# Side-chain replacements in a nanobody directed at an LprI-like protein

A protein surface that mixes charged groups, exposed backbone and nonpolar side chains poses a problem of desolvation. A binder gains by covering the nonpolar parts, but each polar group it buries needs a partner to replace the water it loses. The site considered here is such a surface, formed by helices, strands and loops of a lysozyme inhibitor LprI-like N-terminal domain-containing protein from Pseudomonadota.

Target sequence: MNDQLKYGLGICLLLVPCLASAQEAPSFDCAKAKTQVEKVLCSGGNSGMGWIDQTMANLYKAIRKVPDTNLAALESSQRAWLAKRNQCKGSDEKVMNCLVDSYRARYIELSSSYDKQQYTGQFSNNKGVLDSVLFPDGNLSVNISTDVGAPSYDSCSVTFLAPLAGTAVHHVFTEEETGTTDQCIVDLNVSGSQFSVKPKSCQSFCGNAASFDGIYKKK

Starting nanobody sequence: EVQLLESGGGEVQPGGSLRLSCAASGFTISSYVMSWYRQAPGKQREWVSTIDKDGITYYAESVKGRFTISRDNAKNTLYLQMSSLRAEDTAVYYCAAKNLSFRWAFLGEYWGQGTLVTVKP

A model of the two together, with the target as the first chain:
């Protein structure tokens, strides 16, 4: 079940759903956030910061279940990574960028033993960025962020988890997730060098001037 | 907890004025691009106005000259001063905050729940 909507739309039940920003929450209880790093991860509770942290927690959990995993080495390296992540400092913007870099690098490290096609990574085009994380079970966790800049700064923000079938992904969002009766469908065609993204009926994730379709190439 | 809470909506006669507020908590608005959007019943959400991190303001043509966006960083609050209101300005008004980091990463936006503005016919 996609958890994005339960955090973003619970307040808006009496209104026509607004521009969907139903983002995943981080893996921890944001009411208990104390450090600047934790607060920044929670400041994106309706953004990609929740997705990036929740995906790490889910990925770590999935890797622990892979047969023959050296659990002691994995736990030690994860604690070391977490300690380094918690050293991000500066303005909130600097912390956010530091966190993004830290998570992206760790996804590549954790997936390297099974991600032979290099699906895990960052892809971009003139509209924005696609982050992808391949799980050991063959699922892809995907975050797409695009914008058009001034004057409106209209944007798209889309996250989902879906099985990769060969080189294709077909993902259908629920009406609760989109706030519309139109069925939003996202089709991906993927390789280690690019993602082709074809949304249908997905404008609820975007401002009027923004879109997230197209080819995103490896950075 | 990150929150944007709109207020100040209500009923007004044509030609009247309203001031909308959007109080932010859990983040500092001066680090964000802040916008107002509106949605009339049965229509798509429409961009109204933006103030960027440098304080530069932008307006949709339909509201230019009638609406003024501003912010008060000490109160962590975004405003929309609306004047010369017309029936077509009737809508639910939403504030949004967008964190536009470096050009290689854009990682999020926040939305409020909306406040209703009704301009009587």
């Amino acid at each position: 079940m996609n958890d994005q909507l339960k955090y973003g739309l619970g307040i808006c039940l009496l209104l026509v759903p607004c521009l969907a920003s139903a983002q995943e929450a981080p893996s921890f209880d944001c009411a208990k956030a104390k450090t600047q790093v934790e607060k920044v991860l929670c400041s994106g509770g309706n953004s990609g910061m929740g997705w990036i942290d929740q995906t790490m927690a889910n990925l770590y959990k999935a890797i622990r279940k892979v047969p023959d995993t050296n659990l002691a080495a994995l736990e030690s390296s994860q604690r070391a990574w977490l300690a380094k992540r918690n050293q991000c400092k500066g303005s909130d913007e600097k912390v956010m960028n530091c966190l993004v870099d830290s998570y992206r690098a760790r996804y590549i490290e954790l997936s390297s033993s099974y991600d032979k096609q290099q699906y895990t990574g960052q892809f971009s085009n003139n509209k924005g960025v696609l982050d992808s994380v391949l799980f050991p079970d063959g699922n892809l966790s995907v975050n797409i962020s695009t914008d058009v800049g001034a004057p409106s700064y209209d944007s798209c923000s889309v996250t989902f988890l879906a099985p990769l079938a060969g080189t294709a992904v077909h993902h259908v969002f629920t009406e609760e997730e989109t706030g519309t009766t139109d069925q939003c469908i996202v089709d991906l065609n993927v390789s280690g060098s690019q993602f082709s993204v074809k949304p249908k009926s997905c404008q609820s994730f975007c401002g009027n001037a923004a879109s997230f379709d197209g080819i995103y190439k490896k950075k | 907890e990150v929150q944007l809470l709109e207020s100040g909506g209500g009923e007004v006669q044509p030609g009247g004025s309203l001031r909308l507020s959007c109080a932010a908590s859990g983040f500092t608005i001066s680090s964000y691009v802040m916008s107002w959007y509106r949605q009339a019943p049965g229509k798509q959400r429409e961009w109204v106005s933006t103030i960027d991190k440098d304080g530069i303001t932008y307006y949709a043509e339909s509201v230019k000259g009638r609406f003024t966006i501003s912010r008060d960083n000490a109160k962590n609050t975004l405003y929309l001063q609306m004047s010369s209101l017309r029936a077509e300005d009737t809508a639910v008004y939403y504030c949004a905050a967008k964190n536009l980091s470096f050009r290689w990463a854009f990682l999020g936006e926040y939305w409020g729940q909306g406040t209703l503005v009704t301009v009587k016919p």

All structures and outcomes are computed rather than measured, with each effect derived by comparing how predicted interfaces score. Each mutant is built on the template, meaning the best design so far. Target residues are identified as such, and all others belong to the nanobody, whose three variable loops are CDR1, CDR2 and CDR3.

## Glu52, Asn102 and Thr107

With glutamate in place of Asp52 in CDR2, and asparagine in place of Phe102 and threonine in place of Leu107 in CDR3, the predicted interface is likely better than that of the starting design. Asp52 only grazes target Tyr153, whereas the longer glutamate packs against it and forms a hydrogen bond. Asn102 gives up the phenylalanine's contact with target Asn97, and position 107 remains lightly engaged.

The pose also shifts. Tyr37 and Thr50 lose hydrogen bonds to target Asp154 and Ser152, respectively, while framework residues Tyr37 and Gln44 gain bonds to the backbone of target Tyr153 and Gly207. Glutamate's reach may contribute, but its effect is not isolated. All three replacements enter the template.

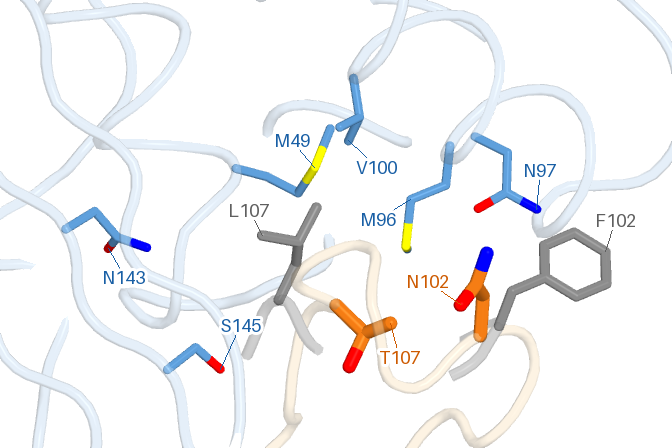
Threonine in place of Leu107 and asparagine in place of Phe102, with old side chains gray, new ones orange, and target residues, including Met96, Asn97 and Val100, blue. In every panel, a dashed line is a polar contact in that particular model; the text follows the consensus of the predictions, so the two can differ.

## Lys101, Glu106 and Leu107

Should CDR3 carry lysine in place of Ser101, glutamate in place of Phe106 and leucine in place of Thr107, recognition is expected to deteriorate. Phe106 lies against target Gly48, Ile52, Val100, Arg104 and Asp131. Glutamate leaves this partly nonpolar pocket, plausibly because burying a carboxylate there is costly. Contacts at positions 101 and 107 also fade, and the template is kept.

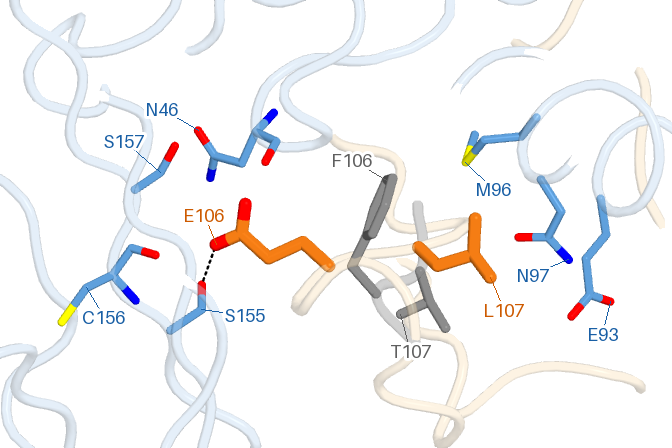
Glutamate in place of Phe106 and leucine in place of Thr107 near target Asn46, Met96 and Ser155, with the old binder laid onto the new pose.

## Tyr50 and Met103

Applied to the template, tyrosine in place of Thr50 in CDR2 and methionine in place of Arg103 in CDR3 strongly disfavor predicted binding. Thr50 hydrogen-bonds to the backbone of target Pro151 and rests on target Tyr153. Arg103 forms a salt bridge with target Asp147 and bonds to the backbone of target Asn126, Lys127 and Asp147. The mutant cannot be placed reliably, so crowding by tyrosine and loss of the arginine's bonds remain conjectures.

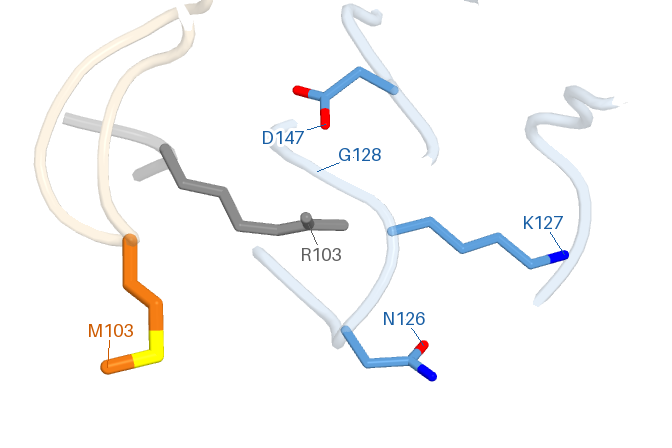
Methionine in place of Arg103 near target Asn126, Lys127 and Asp147, with the mutant laid onto the template's pose.

## Gln50 and Leu106

With glutamine in place of Thr50 and leucine in place of Phe106, the modelled interface is likely far worse than the template's. Again no trustworthy pose emerges. Glutamine may be too long for the threonine's space, and leucine, although hydrophobic, may fill the pocket less well than a flat ring.

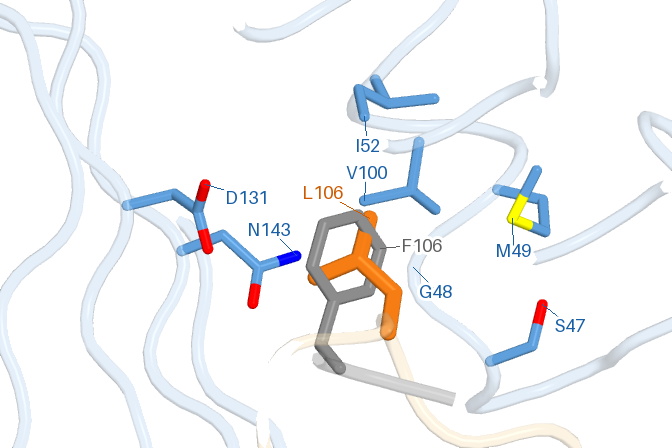
Leucine in place of Phe106, with target Gly48, Ile52 and Val100.

## Arg104 and Leu107

Should CDR3 take arginine in place of Trp104 and leucine in place of Thr107, recognition is predicted to continue essentially unaltered. The tryptophan's packing on target Ser124 and Asn125 disappears, as do the bonds from Arg103 to target Asn126 and Lys127, while Leu107 meets target Asp147. The lost contacts may be minor or compensated, and the template stands.

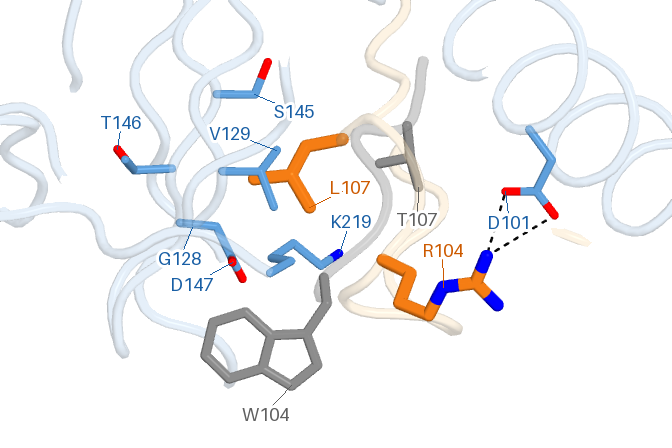
Arginine in place of Trp104 and leucine in place of Thr107, with target Asp147 and Lys219.

## Ala26, Ile100 and Asp101

Alanine in place of Gly26 in CDR1, with isoleucine in place of Leu100 and aspartate in place of Ser101 in CDR3, is computed to be about neutral for binding. Position 26 still skims target Asp92, and isoleucine preserves the nonpolar contact with target Tyr153. Asp101 brings a like charge near target Glu93 without evident net cost. None is retained.

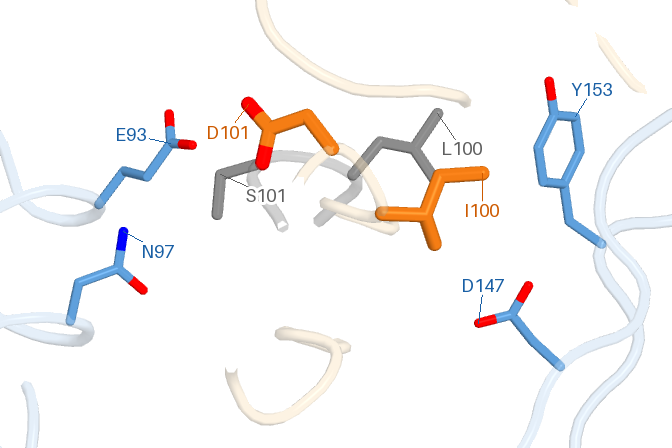
Isoleucine in place of Leu100 and aspartate in place of Ser101, with target Glu93 and Tyr153.

## Phe58, Pro106 and Ser108

With phenylalanine in place of Tyr58 in CDR2, and proline in place of Phe106 and serine in place of Gly108 in CDR3, the predicted interface is likely worse than the template's. Phe58 still covers target Ala150 and Pro151, but proline reaches only target Gly48 and Val100, suggesting an underfilled pocket. The pose shifts, breaking the bonds from Tyr37 and Gln44 to the target backbone. New contacts, including a Ser108 hydrogen bond to target Ser47 and a Lys53 salt bridge to target Glu93, apparently fail to compensate.

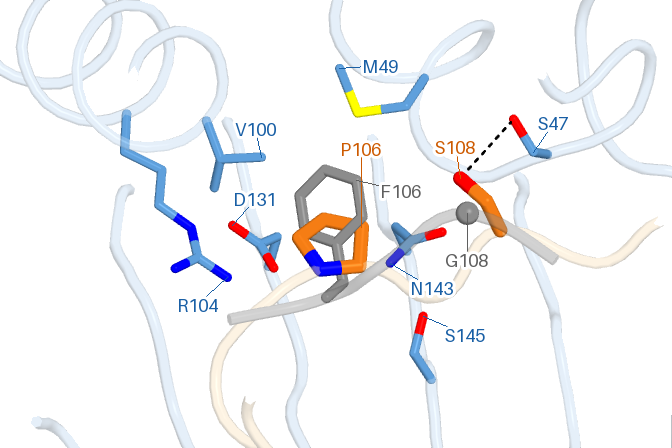
Proline in place of Phe106 and serine in place of Gly108, with target Ser47, Val100 and Asp131.

## Ile100, Lys101 and Gln110

Should CDR3 carry isoleucine in place of Leu100, lysine in place of Ser101 and glutamine in place of Tyr110, recognition is expected to deteriorate. Ile100 now only brushes target Tyr153, and position 101 moves from target Glu93 to target Asp147. Gln110 exchanges ring packing on target Ser43 for a bond to the backbone of target Gly45. The nanobody shifts and loses the same Tyr37 and Gln44 bonds, so the cost may be distributed.

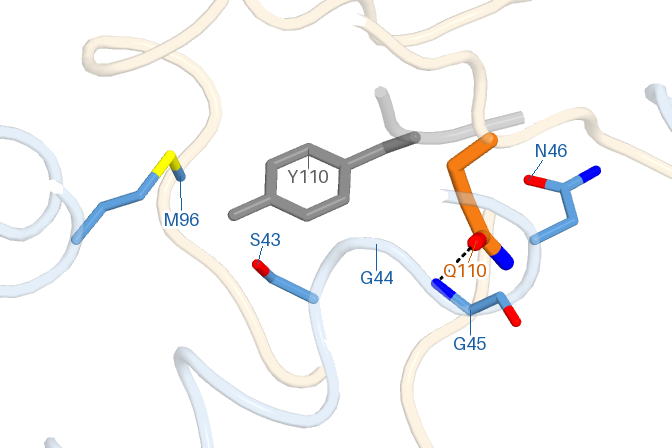
Glutamine in place of Tyr110, with target Ser43 and Gly45.

## Met58 and Thr103

Applied to the template, methionine in place of Tyr58 and threonine in place of Arg103 are roughly neutral for predicted binding. Methionine maintains the nonpolar packing on target Ala150 and Pro151. Threonine forfeits the arginine's salt bridge and hydrogen bonds and merely grazes target Val129, suggesting that this network is dispensable here. The template is unchanged.

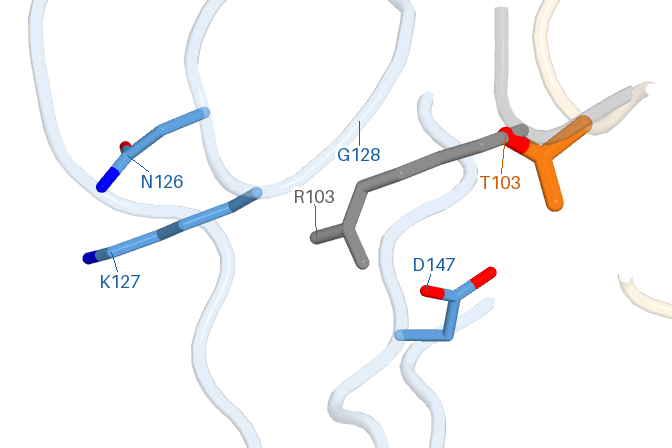
Threonine in place of Arg103, with target Asn126, Lys127 and Asp147.

## Phe58 and Gln103

With phenylalanine in place of Tyr58 and glutamine in place of Arg103, the computed interface is likely far worse than the template's. Phe58 keeps its packing, but Gln103 finds no lasting partner. Framework residues Gln44 and Arg45 also lose bonds to the backbone of target Gly207 and Ser155. Since the Thr103 mutant is tolerated, losing arginine is an insufficient explanation, and the framework losses may matter.

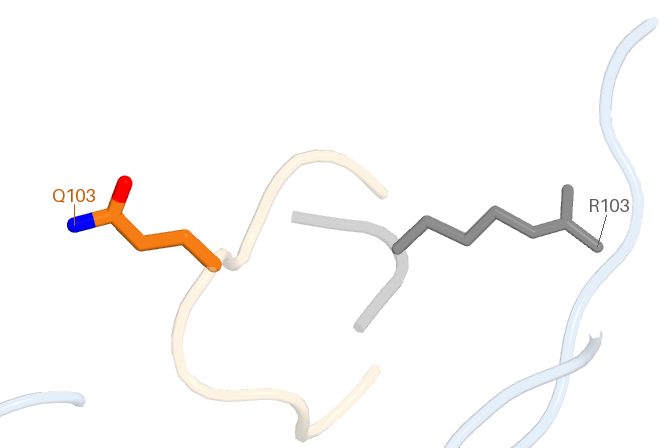
Glutamine in place of Arg103, with the old binder laid onto the new pose and no target residue close enough to draw.

## Met52, Ile101 and Gln106

Should the template take methionine in place of Glu52, isoleucine in place of Ser101 and glutamine in place of Phe106, recognition is predicted to deteriorate sharply. Methionine touches target Tyr153 without the hydrogen bond, and Ile101 scarcely reaches target Glu93. Polar Gln106 leaves the pocket for target Ser145. Gln44 and Tyr58 also lose contacts, so several losses probably combine.

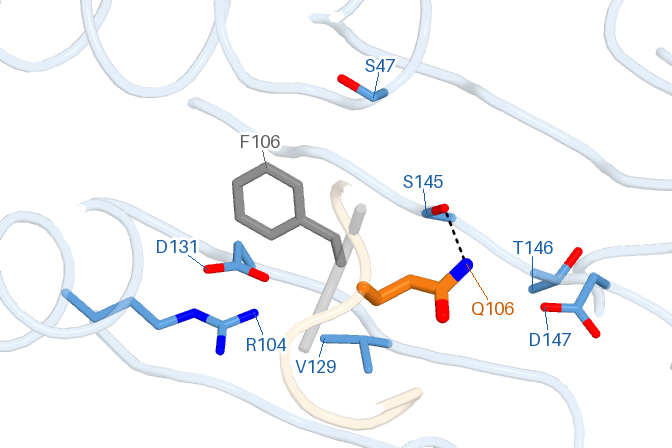
Glutamine in place of Phe106, with target Arg104, Asp131 and Ser145.

## Glu58, Tyr100 and Ala108

Glutamate in place of Tyr58, tyrosine in place of Leu100 and alanine in place of Gly108 together leave modelled binding about the same. Glu58 keeps target Pro151 but releases target Ala150, Tyr100 disengages from target Tyr153, and the small Ala108 still skims target Met96. New packing of framework Tyr94 on target Pro17 may offset the losses. The mutant is not carried forward.

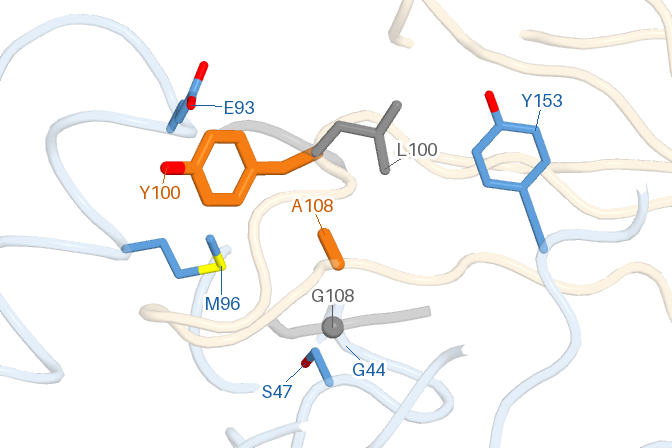
Tyrosine in place of Leu100 and alanine in place of Gly108, with target Met96 and Tyr153.

## Glu103 and Arg108

With glutamate in place of Arg103 and arginine in place of Gly108, the predicted interface is likely worse than the template's. The charge reversal removes the salt bridge to target Asp147 and may add repulsion, while Arg108 lies against target Met96. Tyr37 and Gln44 lose their bonds to the target backbone, so added bulk may also disturb the nanobody's seating.

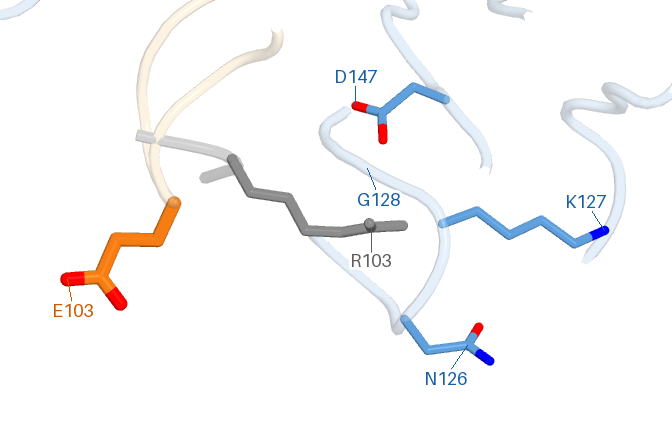
Glutamate in place of Arg103, with target Lys127 and Asp147.

## Ala101, Gln108 and Asp109

Should CDR3 carry alanine in place of Ser101, glutamine in place of Gly108 and aspartate in place of Glu109, recognition is expected to deteriorate. Ala101 loosens from target Glu93, but Gln108 packs against target Ser47 and Met96. Asp109 keeps the bond to target Ser155 and adds a backbone bond to target Asn46, and Thr107 also gains hydrogen bonds. The renewed loss of the Tyr37 and Gln44 bonds to the target backbone may outweigh these gains.

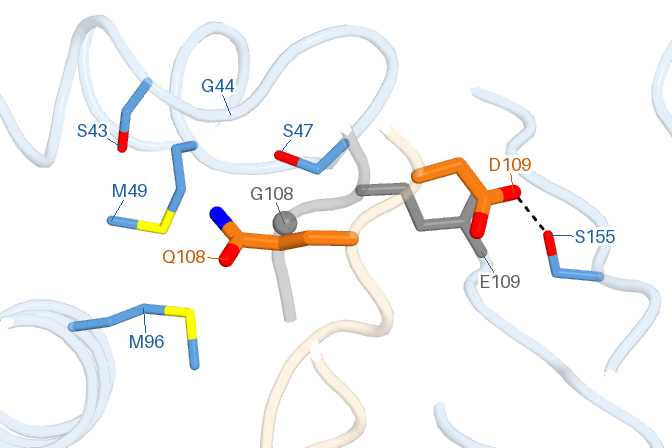
Aspartate in place of Glu109 and glutamine in place of Gly108, with target Ser47, Met96 and Ser155.

## Trp52, Ile58 and Gln101

Applied to the template, tryptophan in place of Glu52, isoleucine in place of Tyr58 and glutamine in place of Ser101 strongly disfavor predicted binding. Glu52 and Tyr58 normally hold the target loop spanning Ala150 to Tyr153. A bulky indole and a branched side chain might fit it poorly, but the mutant's pose is too uncertain to tell.

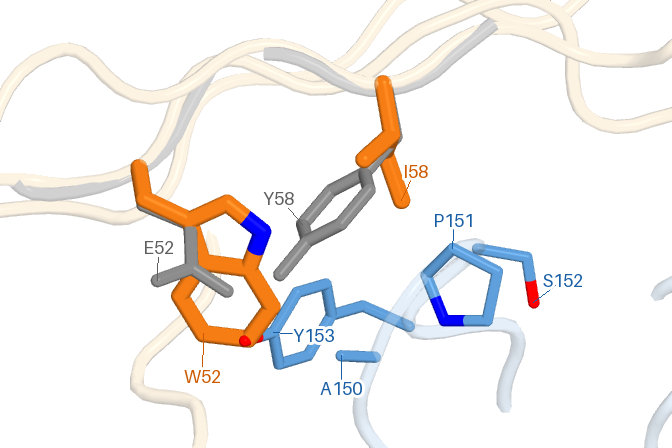
Tryptophan in place of Glu52 and isoleucine in place of Tyr58 near target Ala150 to Tyr153, with the mutant laid onto the template's pose.

## Ile57 and Glu101

With isoleucine in place of Thr57 in CDR2 and glutamate in place of Ser101, the modelled interface is likely better than the template's. The contacts do not explain this. Position 57 has no persistent target contact before or after, and Glu101 sits near the like-charged target Glu93. Arg103 loses its bonds to target Asn126 and Lys127, and Trp104 leaves target Ser124. Both replacements enter the template.

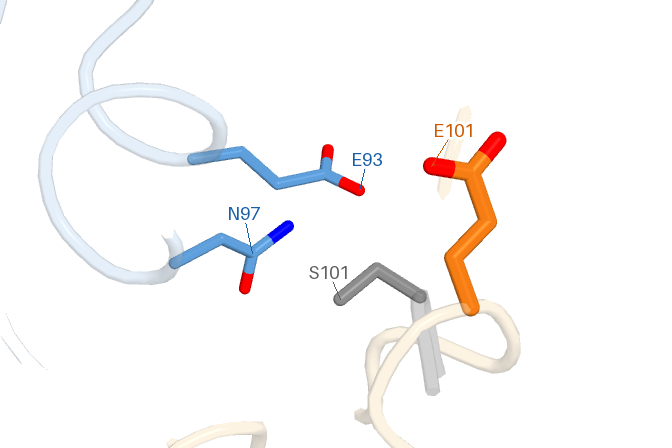
Glutamate in place of Ser101, with target Glu93 and Asn97.

## Ile33, Gly102 and Leu107

Should this template take isoleucine in place of Val33 in CDR1, glycine in place of Asn102 and leucine in place of Thr107, recognition is predicted to deteriorate. Ile33 preserves packing on target Tyr153. Glycine removes the hydrogen bond that Asn102 now makes to target Asn97 and may loosen the loop. Leu107 keeps target Met49 and Val100 but loses target Met96. None is adopted.

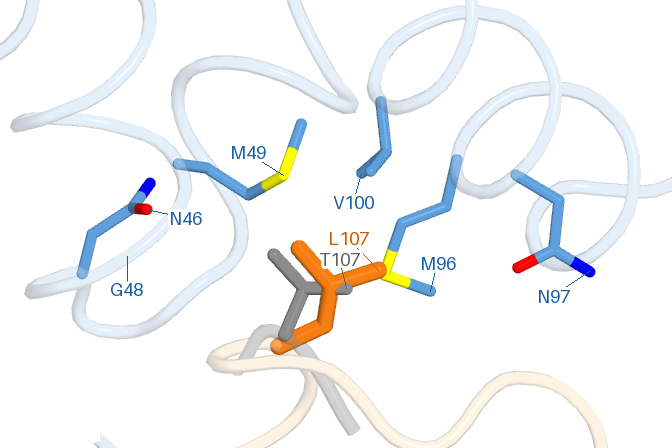
Leucine in place of Thr107, with target Met49, Met96 and Val100.

## The resulting design and the target's preferences

The best design carries Glu52, Ile57, Glu101, Asn102 and Thr107. Its predicted interface is far better than the starting one and is modelled with moderate confidence.

Final sequence: EVQLLESGGGEVQPGGSLRLSCAASGFTISSYVMSWYRQAPGKQREWVSTIEKDGIIYYAESVKGRFTISRDNAKNTLYLQMSSLRAEDTAVYYCAAKNLENRWAFTGEYWGQGTLVTVKP

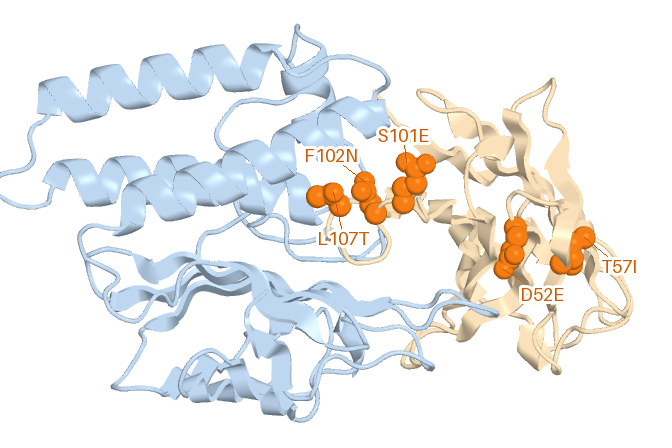
The whole final complex, with the target pale blue, the nanobody pale orange and side chains that differ from the start as orange spheres.

The predictions favor a binder that engages two main regions. Target Tyr153 is surrounded by Val33, Thr50, Glu52, Lys98 and Leu100, with Trp47 and Tyr58 covering the adjoining loop. A compact threonine at 50 and a hydrogen-bonding glutamate at 52 appear preferred, whereas positions 58 and 100 tolerate some variety. On the helical side, aromatic Phe106 fills the pocket at target Gly48, Trp51, Ile52 and Val100, supported by Thr107 and polar Asn102. Every mutant lacking Phe106 fares worse, although each also carries other replacements.

Elsewhere, the predictions accept an acidic side chain at 101, and Arg103 pairs with target Asp147 without being indispensable. They favor keeping position 108 as small as glycine or alanine, and avoiding bulk at 50, a negative charge at 103 and loss of the ring at 106. They also favor preserving the framework bonds from Tyr37, Gln44 and Arg45 to the target backbone over adding CDR3 contacts at their expense.